The target was the YtzH-like protein.

Target sequence: MPLDYQNQVTLLKDLLSEHQTECCGTAAECEQIERLIKSLMVNANVNDHVKNVLMNIYDYSQSSKNASELNSHISSQQENLTHWIQEIDSFS

Starting minibinder sequence: DLLERYREVFEWAEEIFRRITEDEDEESREAKSFFASARSEAQHADSPREARSAARRAALVIVTHHLEGPEEFSEEVNEALDEWQELQ

The two are predicted to dock like this:
Amino acid sequence: MPLDYQNQVTLLKDLLSEHQTECCGTAAECEQIERLIKSLMVNANVNDHVKNVLMNIYDYSQSSKNASELNSHISSQQENLTHWIQEIDSFS
Amino acid sequence: DLLERYREVFEWAEEIFRRITEDEDEESREAKSFFASARSEAQHADSPREARSAARRAALVIVTHHLEGPEEFSEEVNEALDEWQELQ
Repeated sequence: MPLDYQNQVTLLKDLLSEHQTECCGTAAECEQIERLIKSLMVNANVNDHVKNVLMNIYDYSQSSKNASELNSHISSQQENLTHWIQEIDSFS
Repeated sequence: DLLERYREVFEWAEEIFRRITEDEDEESREAKSFFASARSEAQHADSPREARSAARRAALVIVTHHLEGPEEFSEEVNEALDEWQELQ
């Protein structure tokens, strides 16, 4: 049985929710977010609307990973994180 | 008891992870390093949130690495992730 994309989405939402709530993370987490998003983007079962949200989250991960102060960047993105999580929930 | 539940999810992930890290390529070395960090975090967790963070990091390694692995392994990963969702 193939790996369920909904479980992958759940892991992503959980990680983003932690960033939104705690305003802290690591560059390694951002790299794993990027790997997860790349996997979801090529999965034919993933809704196109979700893929559009994933593109925004990918950009967020890139920006966070390259930021001079990662936790401050995450804190500045709290509204976006909230919106992205809500958008994923509405299409999932 | 939530702390113990998340530790159980981590132990499940660890068993699955051990099966998939037999290779010595660069991806396997990266996964081993990330998992070692998650193991240390789980061993020092004093709260359900800390234990959940360790379990999540271990599950991320399994999911991202497994997408290139054998099909029978996918069933075990899906089961671990389902238990993870039930802990929410």

Every structure here was computed, and every verdict on binding is a prediction drawn from a modelled interface, not a measurement.

The first mutant, R to Q at position 57 of the binder, was predicted to be neutral. In helix 3, the arginine had only grazed target E29, whereas the glutamine lay against target Q32 and hydrogen-bonded to it. However, the binder shifted and its T64 and N78 lost contacts, which may have cancelled the gain. The starting design remained the baseline.

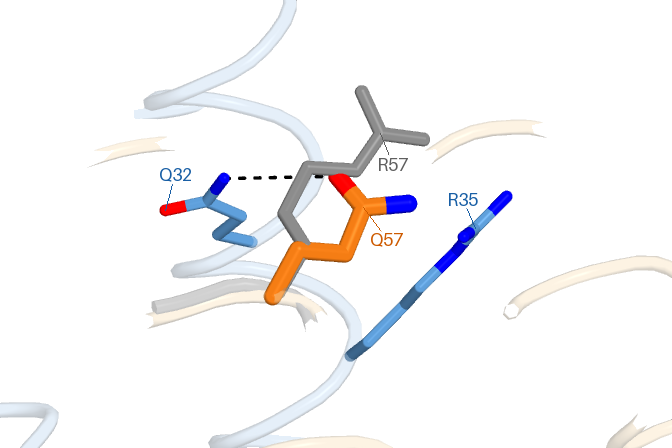
R (gray) to Q (orange) at position 57, with target Q32 and R35 (blue) and the old binder laid onto the new pose. These views use one predicted model apiece and draw its polar contacts as dashes; the discussion ignores those that don't recur across predictions.

Swapping E to P at position 30 together with R to K at position 56 made the modelled interface deteriorate. Binder E30, in helix 2, had formed a salt bridge with target R35, while R56, in helix 3, had paired with target D14 and E18. The mutant could not be placed reliably. Proline may have disturbed the helix, or lysine may have bridged the acids less well than arginine's broad guanidinium group.

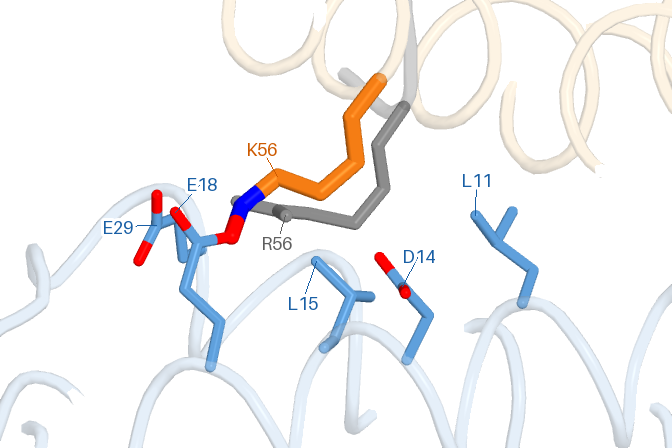
R to K at position 56, with target L11, D14, L15, E18 and E29.

D to P at position 82 was predicted to be strongly deleterious. The aspartate, in helix 4, had hydrogen-bonded to target N7, and no dependable binding mode emerged for the mutant. Proline lacks a backbone amide hydrogen, so it probably distorted the helix as well as removing that bond.

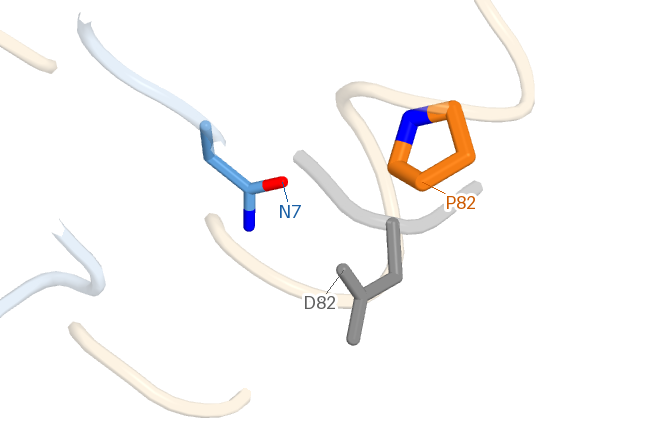
D to P at position 82, with target N7.

With E to Y at position 30 and R to Y at position 52, the modelled interface deteriorated. The swaps removed the charges that had paired with target R35 and D14, respectively, and the binder's placement became uncertain. Tyrosine cannot form a salt bridge, which could explain the loss at either site.

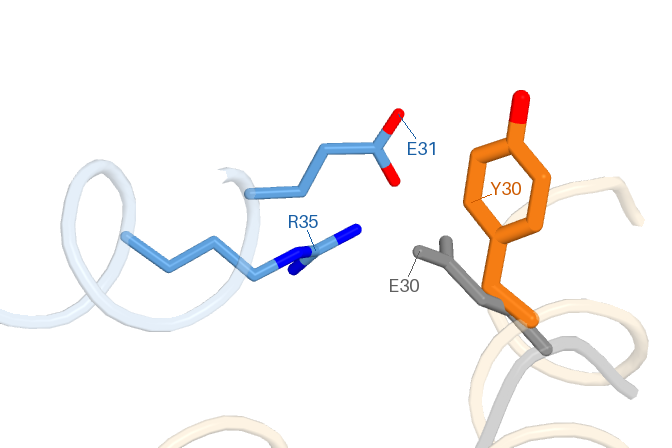
E to Y at position 30, laid onto the earlier pose, with target E31 and R35.

The prediction was neutral for E to R at position 71 combined with D to E at position 82, both in helix 4. Residue 71 only brushed target M1, whichever charge it carried. The longer acid at 82 kept the hydrogen bond to target N7, although it sat near the like charge of target D4. Neither swap was kept.

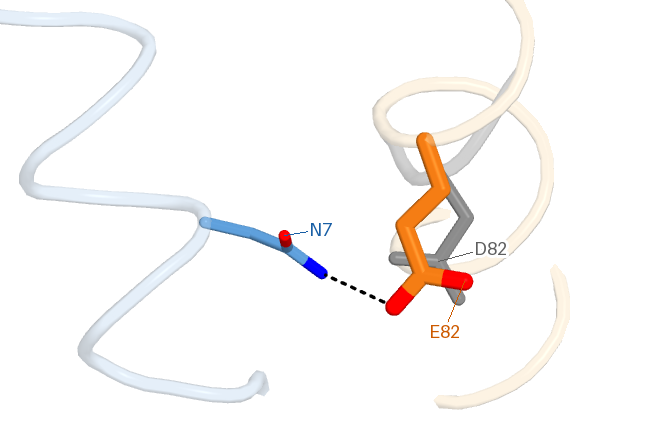
D to E at position 82, with target N7.

The modelled interface deteriorated sharply on swapping E to M at position 71. The glutamate's marginal contact with target M1 did not explain why this mutant had no reliable pose. Since arginine had been tolerated, the position may suit a charged side chain better than a hydrophobic one.

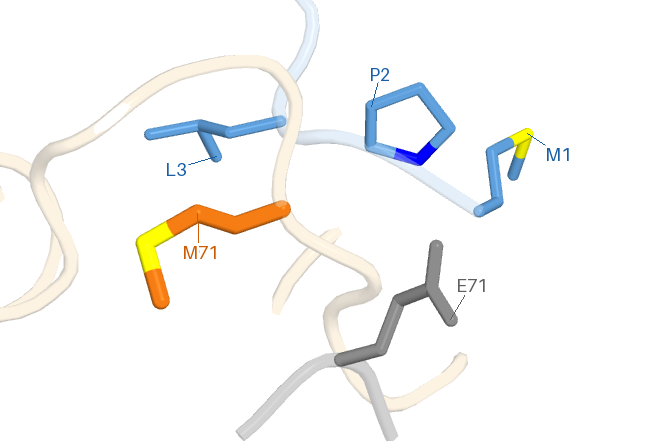
E to M at position 71, laid onto the earlier pose, with target M1, P2 and L3.

A mutant carrying E to Y at position 30 and L to W at position 81 was predicted to be strongly deleterious. The leucine, in helix 4, had rested against target L3 and N7, where tryptophan may have been too bulky. The salt-bridge partner of target R35 was also removed, and the modelled complex was uncertain, so neither swap could be blamed alone.

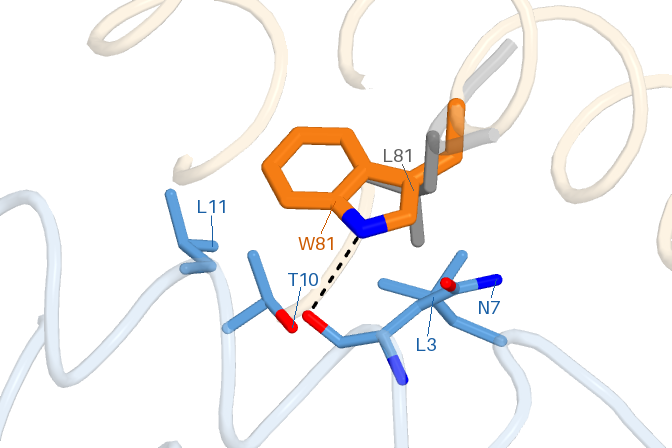
L to W at position 81, with target L3, N7, T10 and L11.

V to H at position 61 plus N to I at position 78 caused a large deterioration of the modelled interface. The valine, in helix 3, had scarcely reached target Q32, but the asparagine, in helix 4, had hydrogen-bonded to target N7 and the backbone of target D4. An isoleucine side chain cannot make those bonds, and histidine may have fitted poorly in place of valine. With no trustworthy pose, both explanations stayed open.

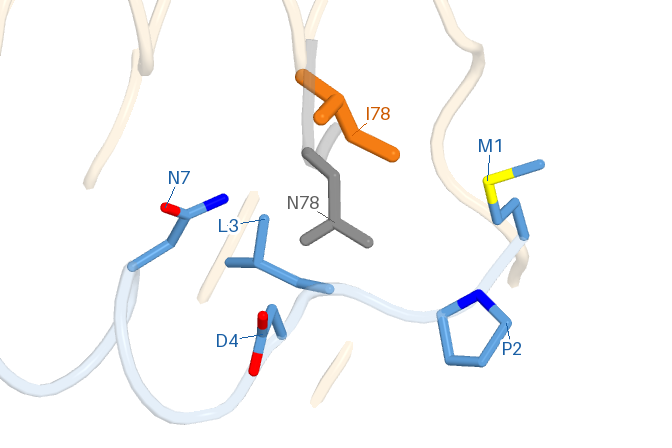
N to I at position 78, with target M1, P2, L3, D4 and N7.

With V to T at position 63 and T to V at position 64, both in helix 3, the modelled interface improved. Residue 63 traded contacts with target L3, Q8 and L36 for one with L11, while residue 64 kept target R35 and added Q32. Elsewhere, binder H66 met target L3 and binder E68 formed a salt bridge with target R35, though binder A59 drew away from target L11. Valine and threonine are similar in shape, so moving the hydroxyl one position may have let the helix settle better. The pair went into the baseline together.

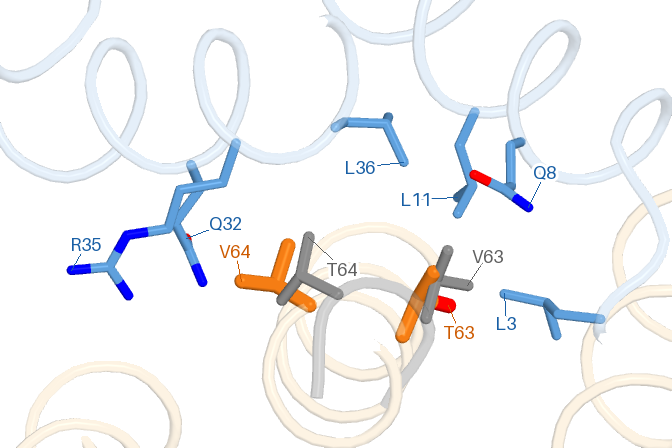
V to T at position 63 and T to V at position 64, with target L3, Q8, L11, Q32, R35 and L36.

A to L at position 59, in helix 3, was predicted to be beneficial. Both side chains only skimmed target L11, and binder L60 lost its contact with target L15, so the contacts did not account for the gain. Leucine may have offered more nonpolar surface near the target's leucine. The swap was carried forward.

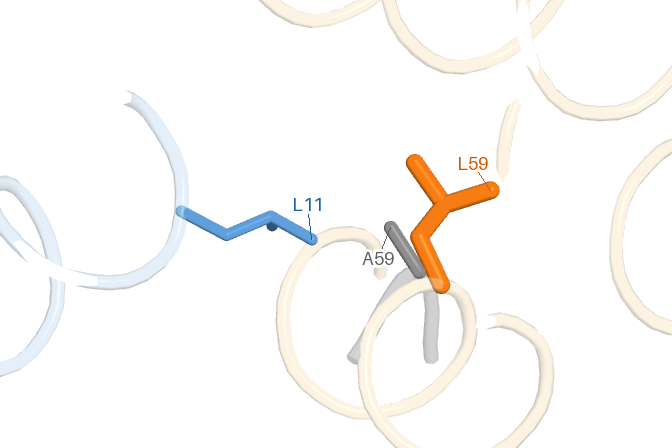
A to L at position 59, with target L11.

Swapping H to A at position 66 left the modelled interface about as good as the baseline's. This loop histidine had leaned on target L3, whereas alanine made no lasting contact, and binder S74 lost a hydrogen bond to the backbone of target M1. Both interactions therefore appeared dispensable. The baseline kept its histidine.

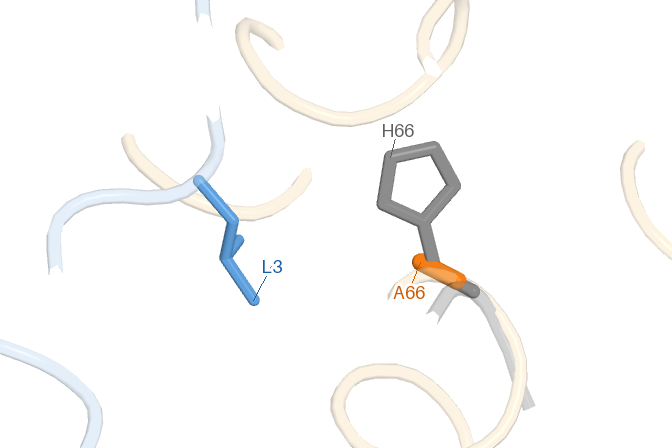
H to A at position 66, with target L3.

L to I at position 60 improved the modelled interface greatly. In helix 3, the leucine had lain against target Q32, and isoleucine reached target L11 and L36 as well. Branching closer to the backbone apparently suited this largely nonpolar patch. Binder R49 and R56 gained salt bridges to target E18 and E29, respectively, while binder E30 and R57 lost theirs to target R35 and E29. Binder F34 also left target A28 for R35. This mutant became the baseline.

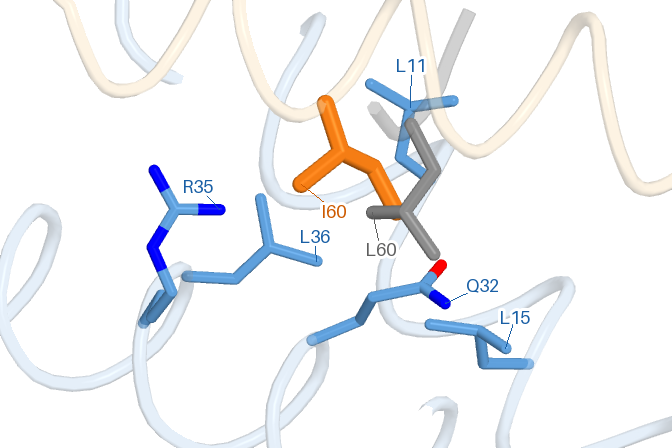
L to I at position 60, with target L11, L15, Q32, R35 and L36.

R to F at position 52, in helix 3, was predicted to be deleterious. The ring still touched target D14 but could not replace arginine's salt bridge to it. The binder moved, regaining some helix 2 contacts while losing the bridge between its R56 and target E29. This suggested that the target's aspartate needed an opposite charge more than added surface.

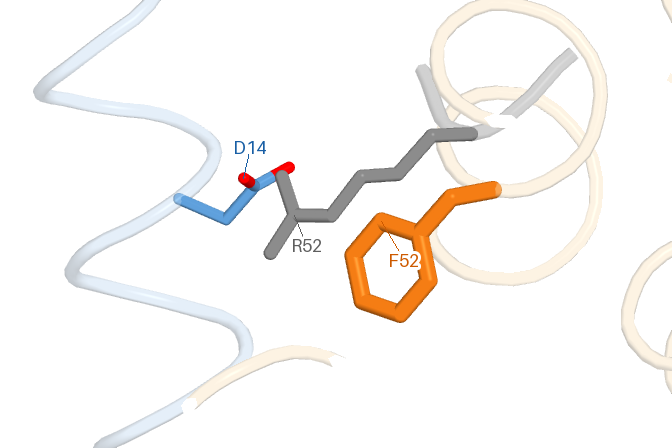
R to F at position 52, with target D14 and the old binder laid onto the new pose.

For E to F at position 71, the prediction was strongly deleterious. The glutamate had hovered at the edge of target M1 and P2, whereas phenylalanine sat against target L3. That added contact did not explain the result, but the outcome echoed the methionine mutant and again suggested a preference for charge here.

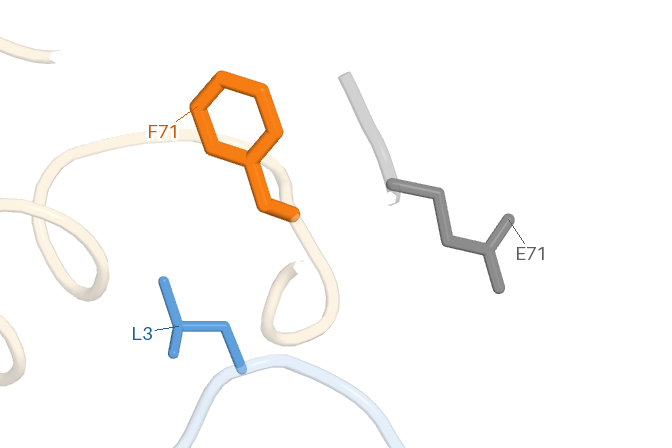
E to F at position 71, with target L3 and the old binder laid onto the new pose.

Together, E to D at position 75 and V to L at position 77, both in helix 4, were predicted to be neutral. Neither acid at 75 engaged the target steadily. Leucine at 77 gave up valine's contact with target L3 and only grazed N7, so that contact seemed to matter little. The baseline stayed as it was.

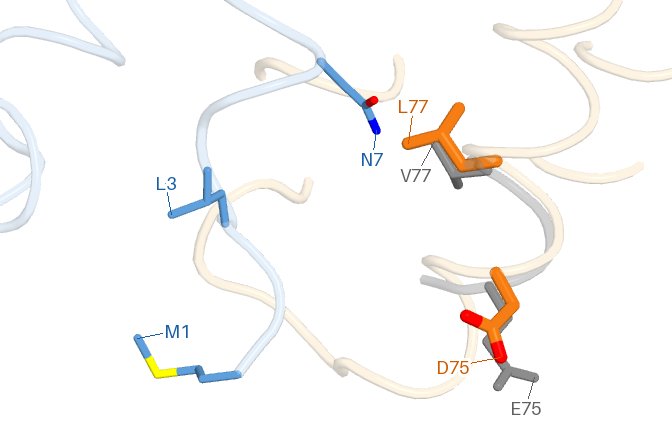
V to L at position 77 and E to D at position 75, with target M1, L3 and N7.

After L to K at position 59, the modelled interface deteriorated severely. In this baseline the leucine nestled against target L11, and lysine did too. However, the binder shifted, and its R52 and R56 lost their salt bridges to target D14 and E29, respectively, a loss that new contacts elsewhere apparently did not offset. A charge beside the target's leucine was probably costly to bury.

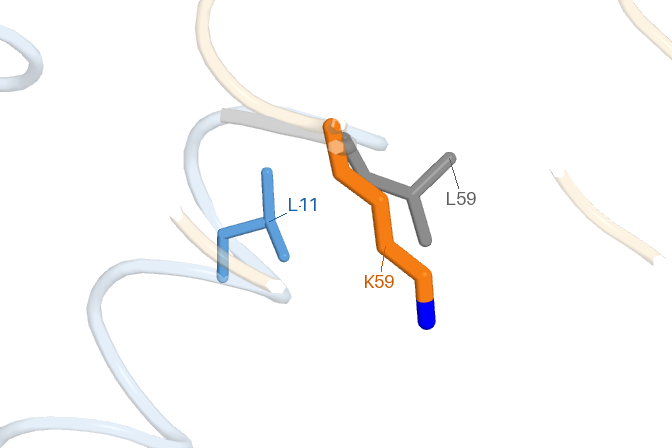
L to K at position 59, with target L11.

The best design was the baseline carrying A to L at position 59, L to I at position 60, V to T at position 63 and T to V at position 64. Its interface was modelled with confidence and was predicted to be far better than the starting one.

Final sequence: DLLERYREVFEWAEEIFRRITEDEDEESREAKSFFASARSEAQHADSPREARSAARRALIVITVHHLEGPEEFSEEVNEALDEWQELQ

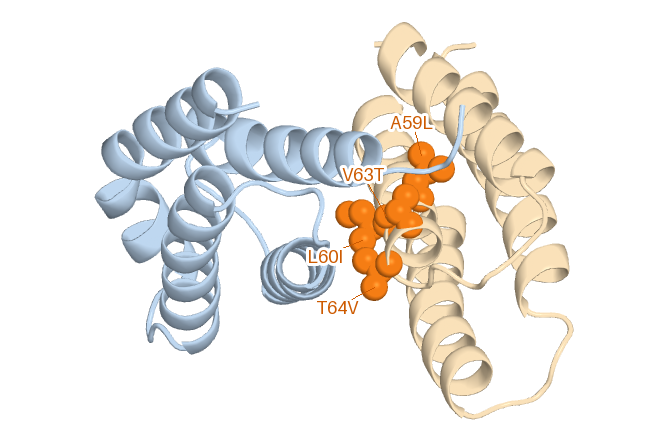
The final complex, with the target pale blue, the binder pale orange and the side chains that differ from the start as orange spheres.

Overall, the predictions favored a binder with an aliphatic center on helix 3: L59 against target L11, and the β-branched I60 across target L11, Q32 and L36. Beside these, the compact T63 and V64, tested only as a pair, ended up on target Q8 and R35. Positive side chains suited the target's acidic patch of D14, E18, E22 and E29, which binder R49, R52 and R56 covered, though only R52 was swapped alone. On helix 4, the favored designs kept a hydrogen-bonding N78 for target N7 and a medium-sized nonpolar L81 next to it. The predictions argued against lysine at 59, an aromatic ring at 52, hydrophobic residues at 71 and proline in the contacting helices.